# Fitting an antibody to an arginine-rich surface of a DUF1876 protein

The site on this DUF1876 domain-containing protein from Cellulomonas posed a mixed chemical problem. Its strands exposed aromatic and aliphatic side chains, with arginines and acidic residues crowded alongside them and on the helical surface. An antibody Fv had to cover the nonpolar patches without leaving buried charges unpaired. Every structure and every effect on binding described here came from computation rather than experiment.

Target sequence: MSHPWDVTVYLVETPDAARGPLTQAHAVLASADGTTLDGYGRARVPGETDDTTARHALAVAGALRDLARRLTLEAGERSGLEREELATAC

Starting Fv: VH: EVQLLESGGGLEQPGGSLRLSCVVSGFTVNKASMNWVRQAPGKGLEWVAIIRLGGTSTYHADSVKGRFTISRDDSKNTLFLQMNNLRAEDTAVYYCTTLPVPTVFLEDGFWGQGTLVTVSS VL: DIVMTQSPLSLPVSPGEPASISCRSTQSLLHSDNNYVDWYLQKPGQSPQLLIYLADERASGVPDRFSGSGSGTYFTLKISRVEAEDFGVYYCVQSFQNPYTFGQGTKLEIK

Here is the predicted structure of the unmutated complex.
């Protein structure tokens, strides 16, 4: 049986007259066994052409990269923690 | 209006146990990663533990690992910190907080008022 | 663990003067154009309150006299003109990786 790992990415637009609109992305990983993790990304439009699709993609990509980074760190910590717990379970 | 209200602090002996609660209003507690941060009297801030949004994934600082357990009861919209085998160095004000920010559900980090835990013989 | 080092630890200023507080990390906090550093103010007898997140974004309701800057391993919080309500202890914190760690604090106090 497959065990799905779902990633949902939420976007929020925040207007900013001085610096241009900010797109924030929040990626949430959830698995069927209750494992969760999140990552954050953001993007602003440069002073050139306003391309909302590009801004959204950059924010989403940043959030997904951050999530992957945090997931990798979590996996290393769990491997060390699990071995340590087994060593001390006496 | 967002409020985080800690309770359950008090005086305990070394080796004893306490359970801290943080009642959340103004948002659903599983929509944010929730943290405990402590501050010993006259000292700086120290991060203690996190429970991730949406699930049961947790991480504890090495100084409390194996003794403290963060948890959440979504039906009561409440965050907990179970503190076992207390030591004098655990004496601090304990805050519940949503750091880090940002999240799409919350724009600012919120903090409770804190609850004092004193561990002395 | 990432160590966050603040400087100075005590900063006496008169109201109306500028203030600058720095924070260094033992490794880069930059990933995908985000610097995972937040700044908090803790006034006497109060809980910390967020000022700046992601190194340079002001939290809601924070006056524009507060600004954050920096990248990688060195970050600065600046107050363009210190007001009476700005005195207290300022903390930086990294959220780049577990465990999250705070700087030691900088006490902004009346000269």
């Amino acid at each position: 049986m497959s065990h799905p790992w779902d990633v949902t990415v939420y976007l929020v637009e925040t207007p900013d007259a001085a610096r241009g609109p900010l797109t924030q992305a929040h990626a949430v990983l959830a698995s069927a066994d209750g494992t969760t993790l999140d990552g954050y990304g953001r993007a602003r439009v440069p002073g050139e052409t306003d391309d909302t699709t590009a801004r959204h993609a950059l924010a989403v990509a940043g959030a997904l990269r951050d999530l992957a980074r945090r997931l990798t760190l979590e996996a290393g910590e769990r491997s060390g923690l699990e071995r340590e717990e087994l060593a001390t379970a006496c | 209006e967002v409020q985080l209200l800690e309770s359950g602090g008090g005086l305990e002996q070394p080796g004893g146990s306490l359970r801290l609660s943080c009642v959340v209003s103004g948002f659903t507690v599983n929509k944010a990663s929730m943290n405990w941060v402590r501050q010993a009297p006259g000292k700086g801030l120290e991060w203690v533990a996190i429970i991730r949004l949406g699930g049961t994934s947790t991480y504890h600082a090495d100084s409390v690992k194996g003794r403290f357990t963060i948890s959440r009861d979504d039906s009561k919209n409440t965050l907990f910190l179970q503190m076992n085998n207390l030591r004098a160095e655990d004496t601090a004000v304990y805050y519940c907080t949503t750091l880090p920010v940002p999240t799409v559900f919350l724009e600012d980090g919120f903090w409770g008022q804190g609850t004092l835990v004193t561990v002395s013989s | 663990d990432i160590v966050m080092t603040q400087s100075p630890l005590s900063l006496p200023v008169s109201p109306g003067e500028p203030a600058s507080i720095s924070c260094r990390s033992t490794q880069s906090l930059l990933h995908s154009d985000n610097n995972y550093v937040d700044w908090y103010l803790q006034k006497p007898g109060q809980s910390p309150q967020l000022l700046i997140y992601l190194a340079d974004e002001r939290a809601s309701g924070v006056p524009d006299r507060f600004s954050g800057s920096g990248s990688g391993t060195y970050f600065t919080l600046k107050i363009s003109r210190v007001e009476a309500e700005d005195f207290g202890v300022y903390y930086c914190v990294q959220s780049f990786q577990n465990p999250y760690t705070f700087g030691q604090g900088t006490k902004l106090e009346i000269k």

Binder residues are marked HC (heavy chain) or LC (light chain), and all other residues belong to the target. Numbering is sequential along each chain and follows no antibody scheme. Each mutant was built on the running best and compared with it.

## The heavy-chain loops and the arginines facing the light chain

The HC Phe105Trp mutant, set against the starting design, was predicted to bind about equally well. In CDR-H3, phenylalanine had rested against target Tyr10, which the larger indole only grazed. LC Asn34 gained a hydrogen bond to the Tyr40 backbone, but there was no net benefit and the edit was not kept.

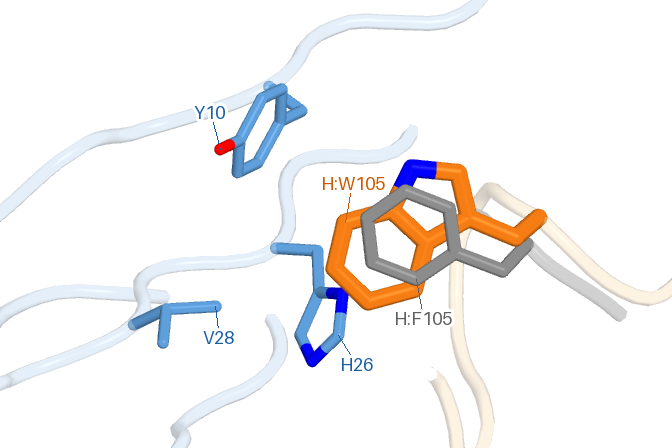
HC Phe105Trp is shown near target Tyr10, His26 and Val28, with the old side chain gray, the new one orange and target residues blue. Each close-up shows one of several predicted models, with close polar atoms joined by dashes; the text counts only contacts that most of the models share.

Next came HC Arg52Leu with LC Phe96Trp, which greatly worsened predicted binding. The CDR-H2 arginine had lain against Thr36 and Leu37 and formed a salt bridge with Glu74, while the CDR-L3 phenylalanine had contacted Arg69. The mutant could not be placed reliably on the target and was dropped. Losing the charge pair was a plausible cause, though neither edit was tested alone.

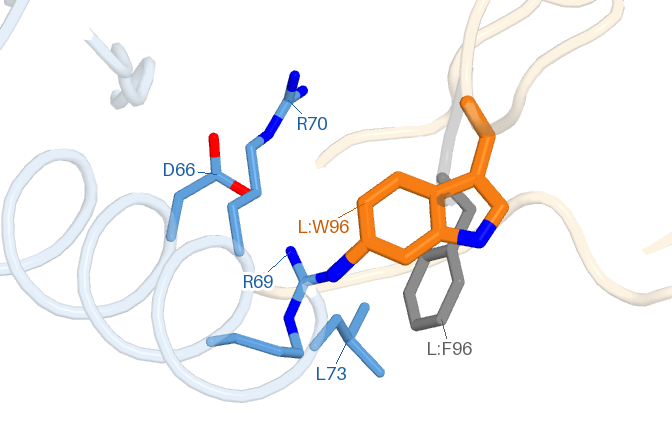
LC Phe96Trp is shown with target Asp66, Arg69, Arg70 and Leu73.

With HC Ser57Asn, affinity was expected to stay put. Either small polar side chain in CDR-H2 could hydrogen-bond to the Thr36 backbone, which probably explained the tolerance. Elsewhere, HC Arg52 lost its packing against Thr36 and approached the like-charged Arg70, which lost its hydrogen bond to LC Ser95. Serine stayed.

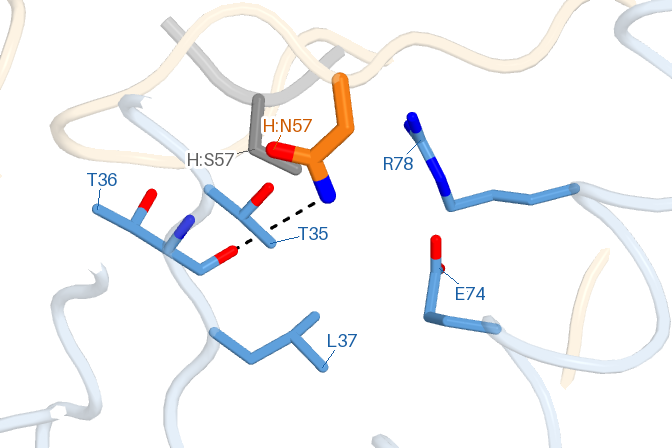
HC Ser57Asn is shown with target Thr35, Thr36, Leu37, Glu74 and Arg78.

HC Leu53Gln was paired with LC Glu57Asp, and computed affinity worsened. The CDR-H2 leucine had covered Val28 and Asp38, and the CDR-L2 glutamate had formed salt bridges with Arg19, Arg42 and Arg44. Added polarity or shorter reach could have hurt, but no trustworthy structure emerged to distinguish them. Both edits were discarded.

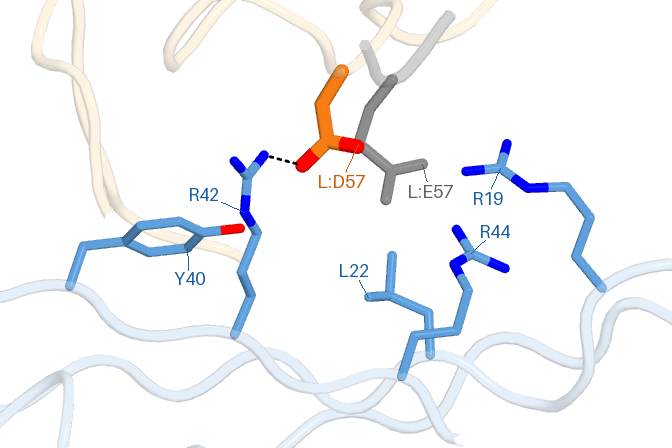
LC Glu57Asp is shown with target Arg19, Leu22, Tyr40, Arg42 and Arg44.

There was reason to expect that HC Gly54Ile with HC Ser57Asn made binding neither stronger nor weaker. Isoleucine settled against Thr36, which glycine had hardly reached, while HC position 57 exchanged its hydrogen bond to Thr36 for contact with Thr35. The LC Phe96 backbone also bonded to Arg70. Gains and losses may have cancelled, and the running best was unchanged.

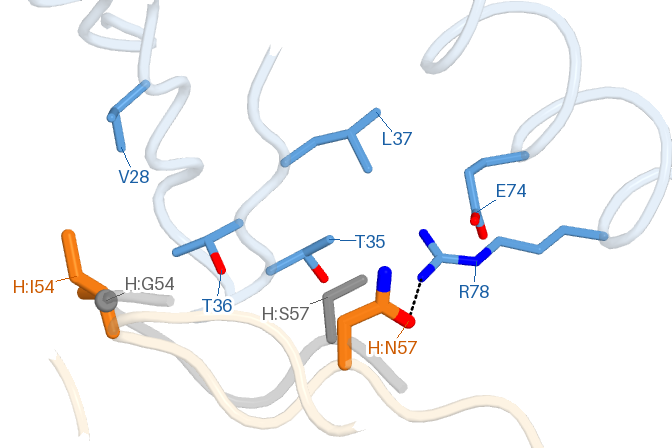
HC Gly54Ile and HC Ser57Asn are shown with target Val28, Thr35, Thr36, Leu37, Glu74 and Arg78.

## CDR-L3 on the helical face and CDR-H3 on the strands

The LC Ser95Arg mutant was modelled as roughly equivalent to the running best. Serine had hydrogen-bonded through its backbone to Arg70, whereas arginine brought a like charge near that residue. The contacts did not explain why this carried no clear cost. The edit was left behind.

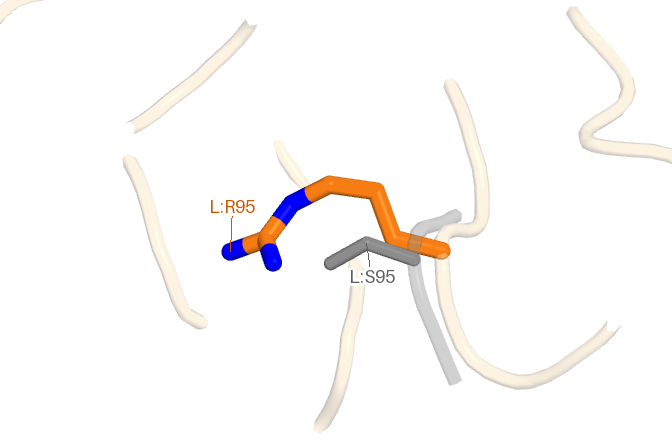
LC Ser95Arg is shown with no target residue close enough to be drawn.

Then came HC Val104Pro, which improved predicted binding and entered the running best. Valine had touched Tyr10, Val12 and His26, while proline in this model kept only Tyr10. LC Ser32 traded its hydrogen bond with Arg65 for packing, and the LC Phe96 backbone bonded to Arg70. These contacts offered no obvious explanation. Because proline restricts backbone rotation, it may have held CDR-H3 in a shape suited to the strands.

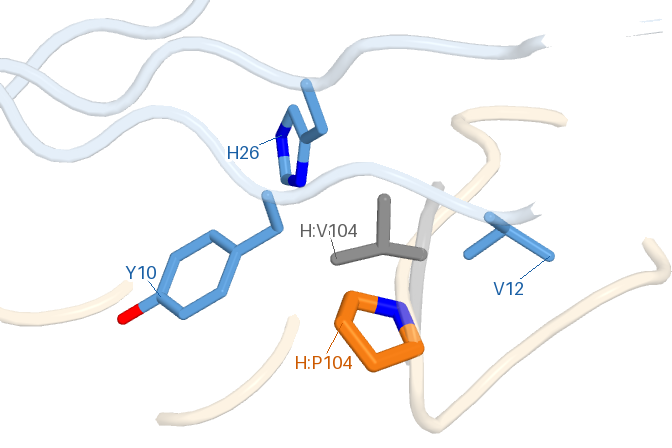
HC Val104Pro is shown with target Tyr10, Val12 and His26.

With HC Thr103Ser, predicted affinity held steady. Removing threonine's methyl group reduced the packing against His26 to a glancing touch, suggesting that this contact contributed little. Threonine was retained.

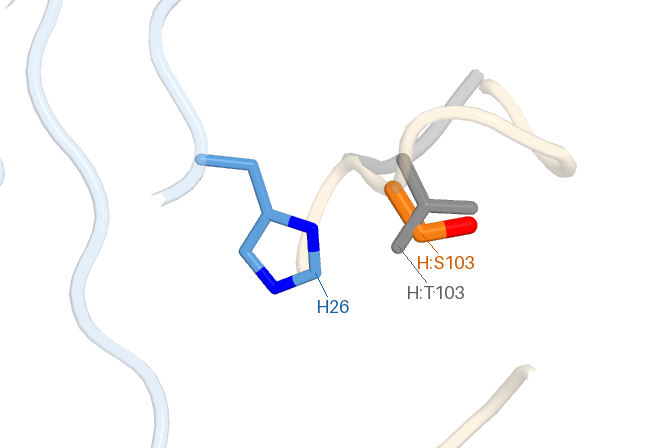
HC Thr103Ser is shown beside target His26.

LC Phe96Leu and LC Tyr100Leu were made together, and computed affinity fell sharply. LC Phe96 had leaned on Arg69 and made backbone hydrogen bonds to Arg69 and Arg70, while LC Tyr100 had only brushed Arg70. The mutant gave no dependable binding geometry and was rejected. One or both rings may have supported the shape of CDR-L3.

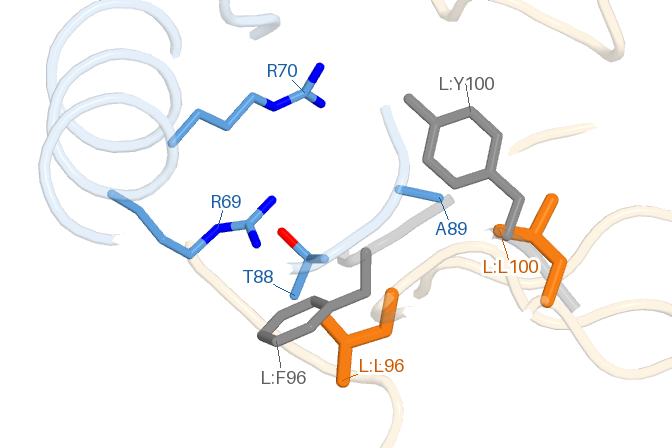
LC Phe96Leu and LC Tyr100Leu are shown with target Arg69, Arg70, Thr88 and Ala89.

LC Phe96Asp was expected to make binding neither stronger nor weaker. Aspartate preserved the backbone hydrogen bonds and replaced the packing against Arg69 with a salt bridge, while LC His31 lost contact with Arg65. Arginine can partner either a ring or a carboxylate, so an aromatic residue appeared dispensable here. The edit was not adopted.

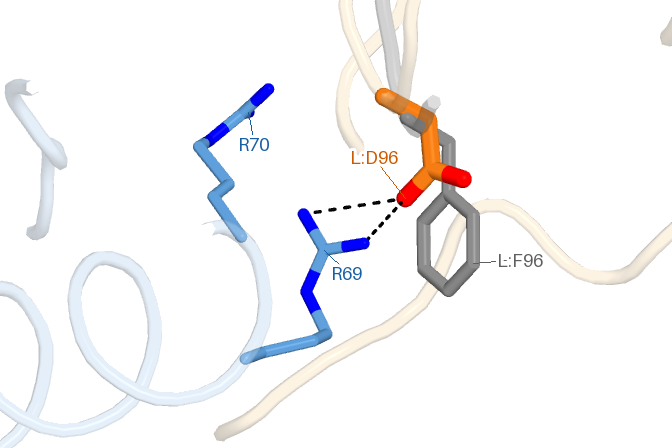
LC Phe96Asp is shown with target Arg69 and Arg70.

## The arginine cluster and the patch around Asp38

The LC Glu57Asp mutant, set against the running best, was a weaker predicted binder and was dropped. Glutamate had reached Arg19, Arg42 and Arg44 and lain against Leu22, but aspartate kept only the salt bridge to Arg42. HC Pro104 lost Tyr10, and hydrogen bonds from LC Tyr36 to Tyr40 and from LC Tyr53 to Gln24 disappeared, although others formed to Arg65 and Arg83. With charge unchanged, the missing methylene pointed to reach as the likely problem.

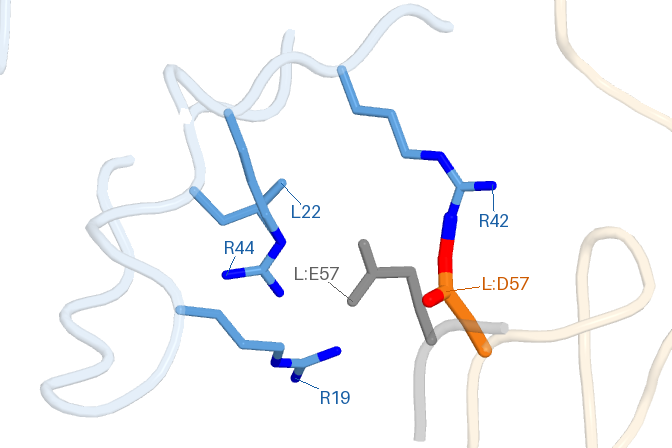
LC Glu57Asp is shown with target Arg19, Leu22, Arg42 and Arg44.

Next was HC Leu53Ile, which improved modelled binding and was carried forward. Like leucine, isoleucine sat against Val28 and Asp38 and made a backbone hydrogen bond to Thr36. The nearby HC Gly55 backbone now bonded to Thr36 too. Branching closer to the main chain may have settled CDR-H2 against this strand while preserving the nonpolar contact.

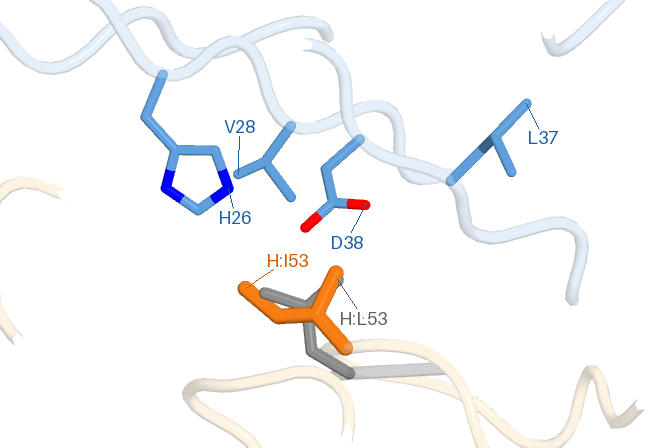
HC Leu53Ile is shown with target His26, Val28, Leu37 and Asp38.

With HC Ser33Asn and LC His31Asn, affinity was predicted to increase, and both joined the running best. In CDR-H1, serine had scarcely reached Asp38, whereas the longer amide hydrogen-bonded to it. In CDR-L1, asparagine kept histidine's contact with Arg69 but released Arg65, to which LC Ser32 switched from packing back to hydrogen bonding. Better polar pairing was a reasonable explanation, though neither edit could be credited separately.

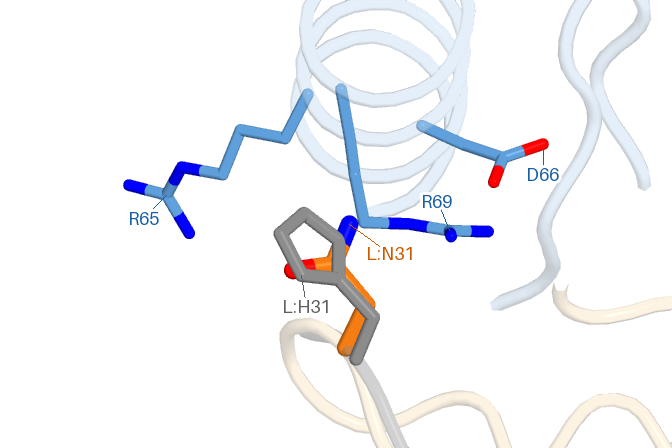
LC His31Asn is shown with target Arg65, Asp66 and Arg69.

## CDR-H3 and the edge of CDR-L1

HC Phe105Trp was tried on this new background, and computed affinity was maintained. Phenylalanine now had no persistent target contact, while tryptophan reached Tyr10. LC Asn34 lost a hydrogen bond to Arg42, perhaps offsetting that gain, and the edit was not kept.

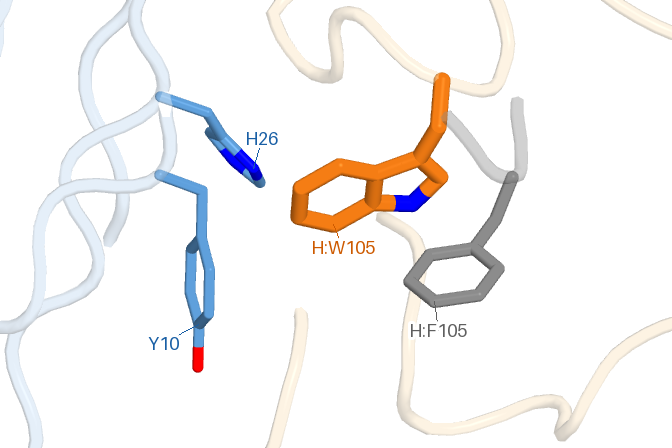
HC Phe105Trp is shown near target Tyr10 and His26, with the old binder laid onto the new pose.

There was reason to expect that HC Phe105Trp with LC Gln27Arg made binding weaker. Neither position engaged the target consistently before or after. Elsewhere, hydrogen bonds formed to Gly34, Thr36 and Asp66, while CDR-L1 lost contacts with Gly41, Arg42 and Arg65. Since tryptophan alone had been neutral, the added arginine seemed responsible, possibly by disturbing its own loop. The pair was discarded.

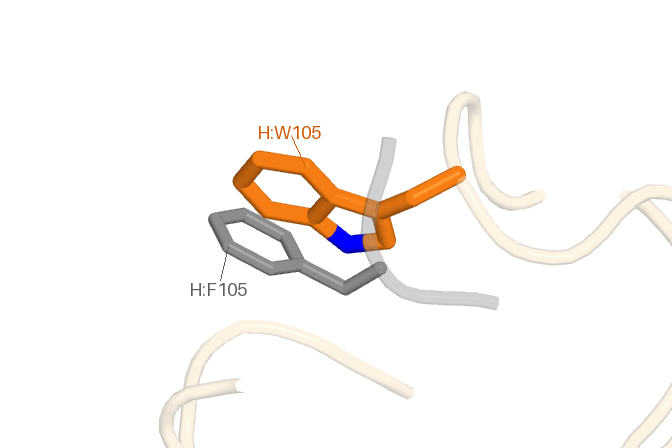
HC Phe105Trp is shown with no target residue near enough to be drawn.

The mutant combining HC Pro102Leu and LC Gln27Arg was predicted to bind more weakly than the running best. Leucine retained proline's packing against Gln24 and Tyr40 and added a backbone hydrogen bond to His26, but HC Thr103 lost His26 and HC Pro104 lost a contact it had by then made with Val12. LC Arg27 approached the like-charged Arg83, and LC Asp33 lost its bond to Arg42, although bonds formed to Gly34 and Asp66. Repulsion, a shifted CDR-H3 or both could have been responsible. Neither edit was kept.

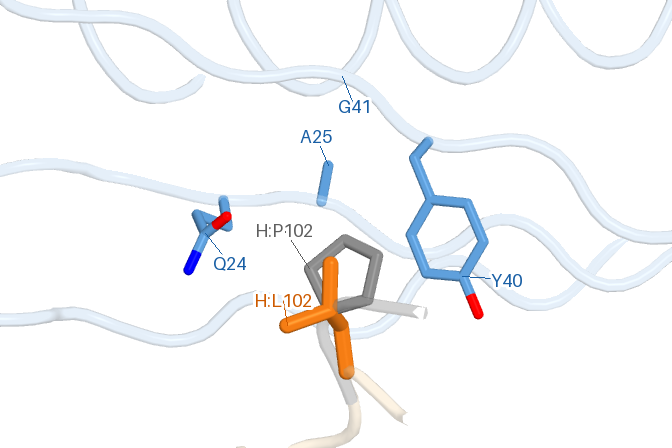
HC Pro102Leu is shown with target Gln24, Ala25, Tyr40 and Gly41.

## The whole interface

The best design overall carried HC Ser33Asn, HC Leu53Ile, HC Val104Pro and LC His31Asn. It was predicted to bind far better than the starting Fv, with moderate confidence in its modelled interface.

Final Fv: VH: EVQLLESGGGLEQPGGSLRLSCVVSGFTVNKANMNWVRQAPGKGLEWVAIIRIGGTSTYHADSVKGRFTISRDDSKNTLFLQMNNLRAEDTAVYYCTTLPVPTPFLEDGFWGQGTLVTVSS VL: DIVMTQSPLSLPVSPGEPASISCRSTQSLLNSDNNYVDWYLQKPGQSPQLLIYLADERASGVPDRFSGSGSGTYFTLKISRVEAEDFGVYYCVQSFQNPYTFGQGTKLEIK

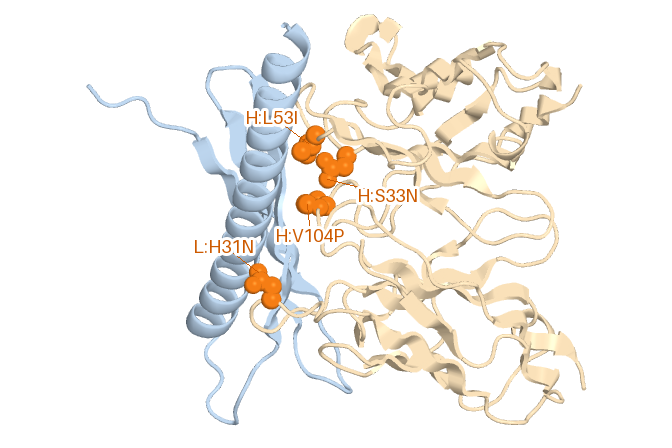
The final complex is shown with the target pale blue, the binder pale orange and the side chains that differ from the start as orange spheres.

The predictions favored charged side chains long enough to reach their partners. LC Glu57, supported by LC Asp56, engaged the cluster of Arg19, Arg42 and Arg44, while HC Arg52 paired with Glu74. On the strands they favored compact nonpolar residues: HC Ile53 at Val28, HC Pro102 at Tyr40, and HC Pro104 at Tyr10 and Val12. Asparagines at HC 33 and LC 31, facing Asp38 and Arg69, were favored as a pair. LC position 96 accepted either phenylalanine or aspartate against Arg69.

Extra bulk at HC 105 brought no predicted gain, and the clearest thing to avoid was shortening LC Glu57. On the less certain evidence of combined edits, the predictions also argued against arginine at LC 27, against replacing HC Arg52 with leucine while enlarging LC Phe96, and against exchanging both LC Phe96 and LC Tyr100 for leucine.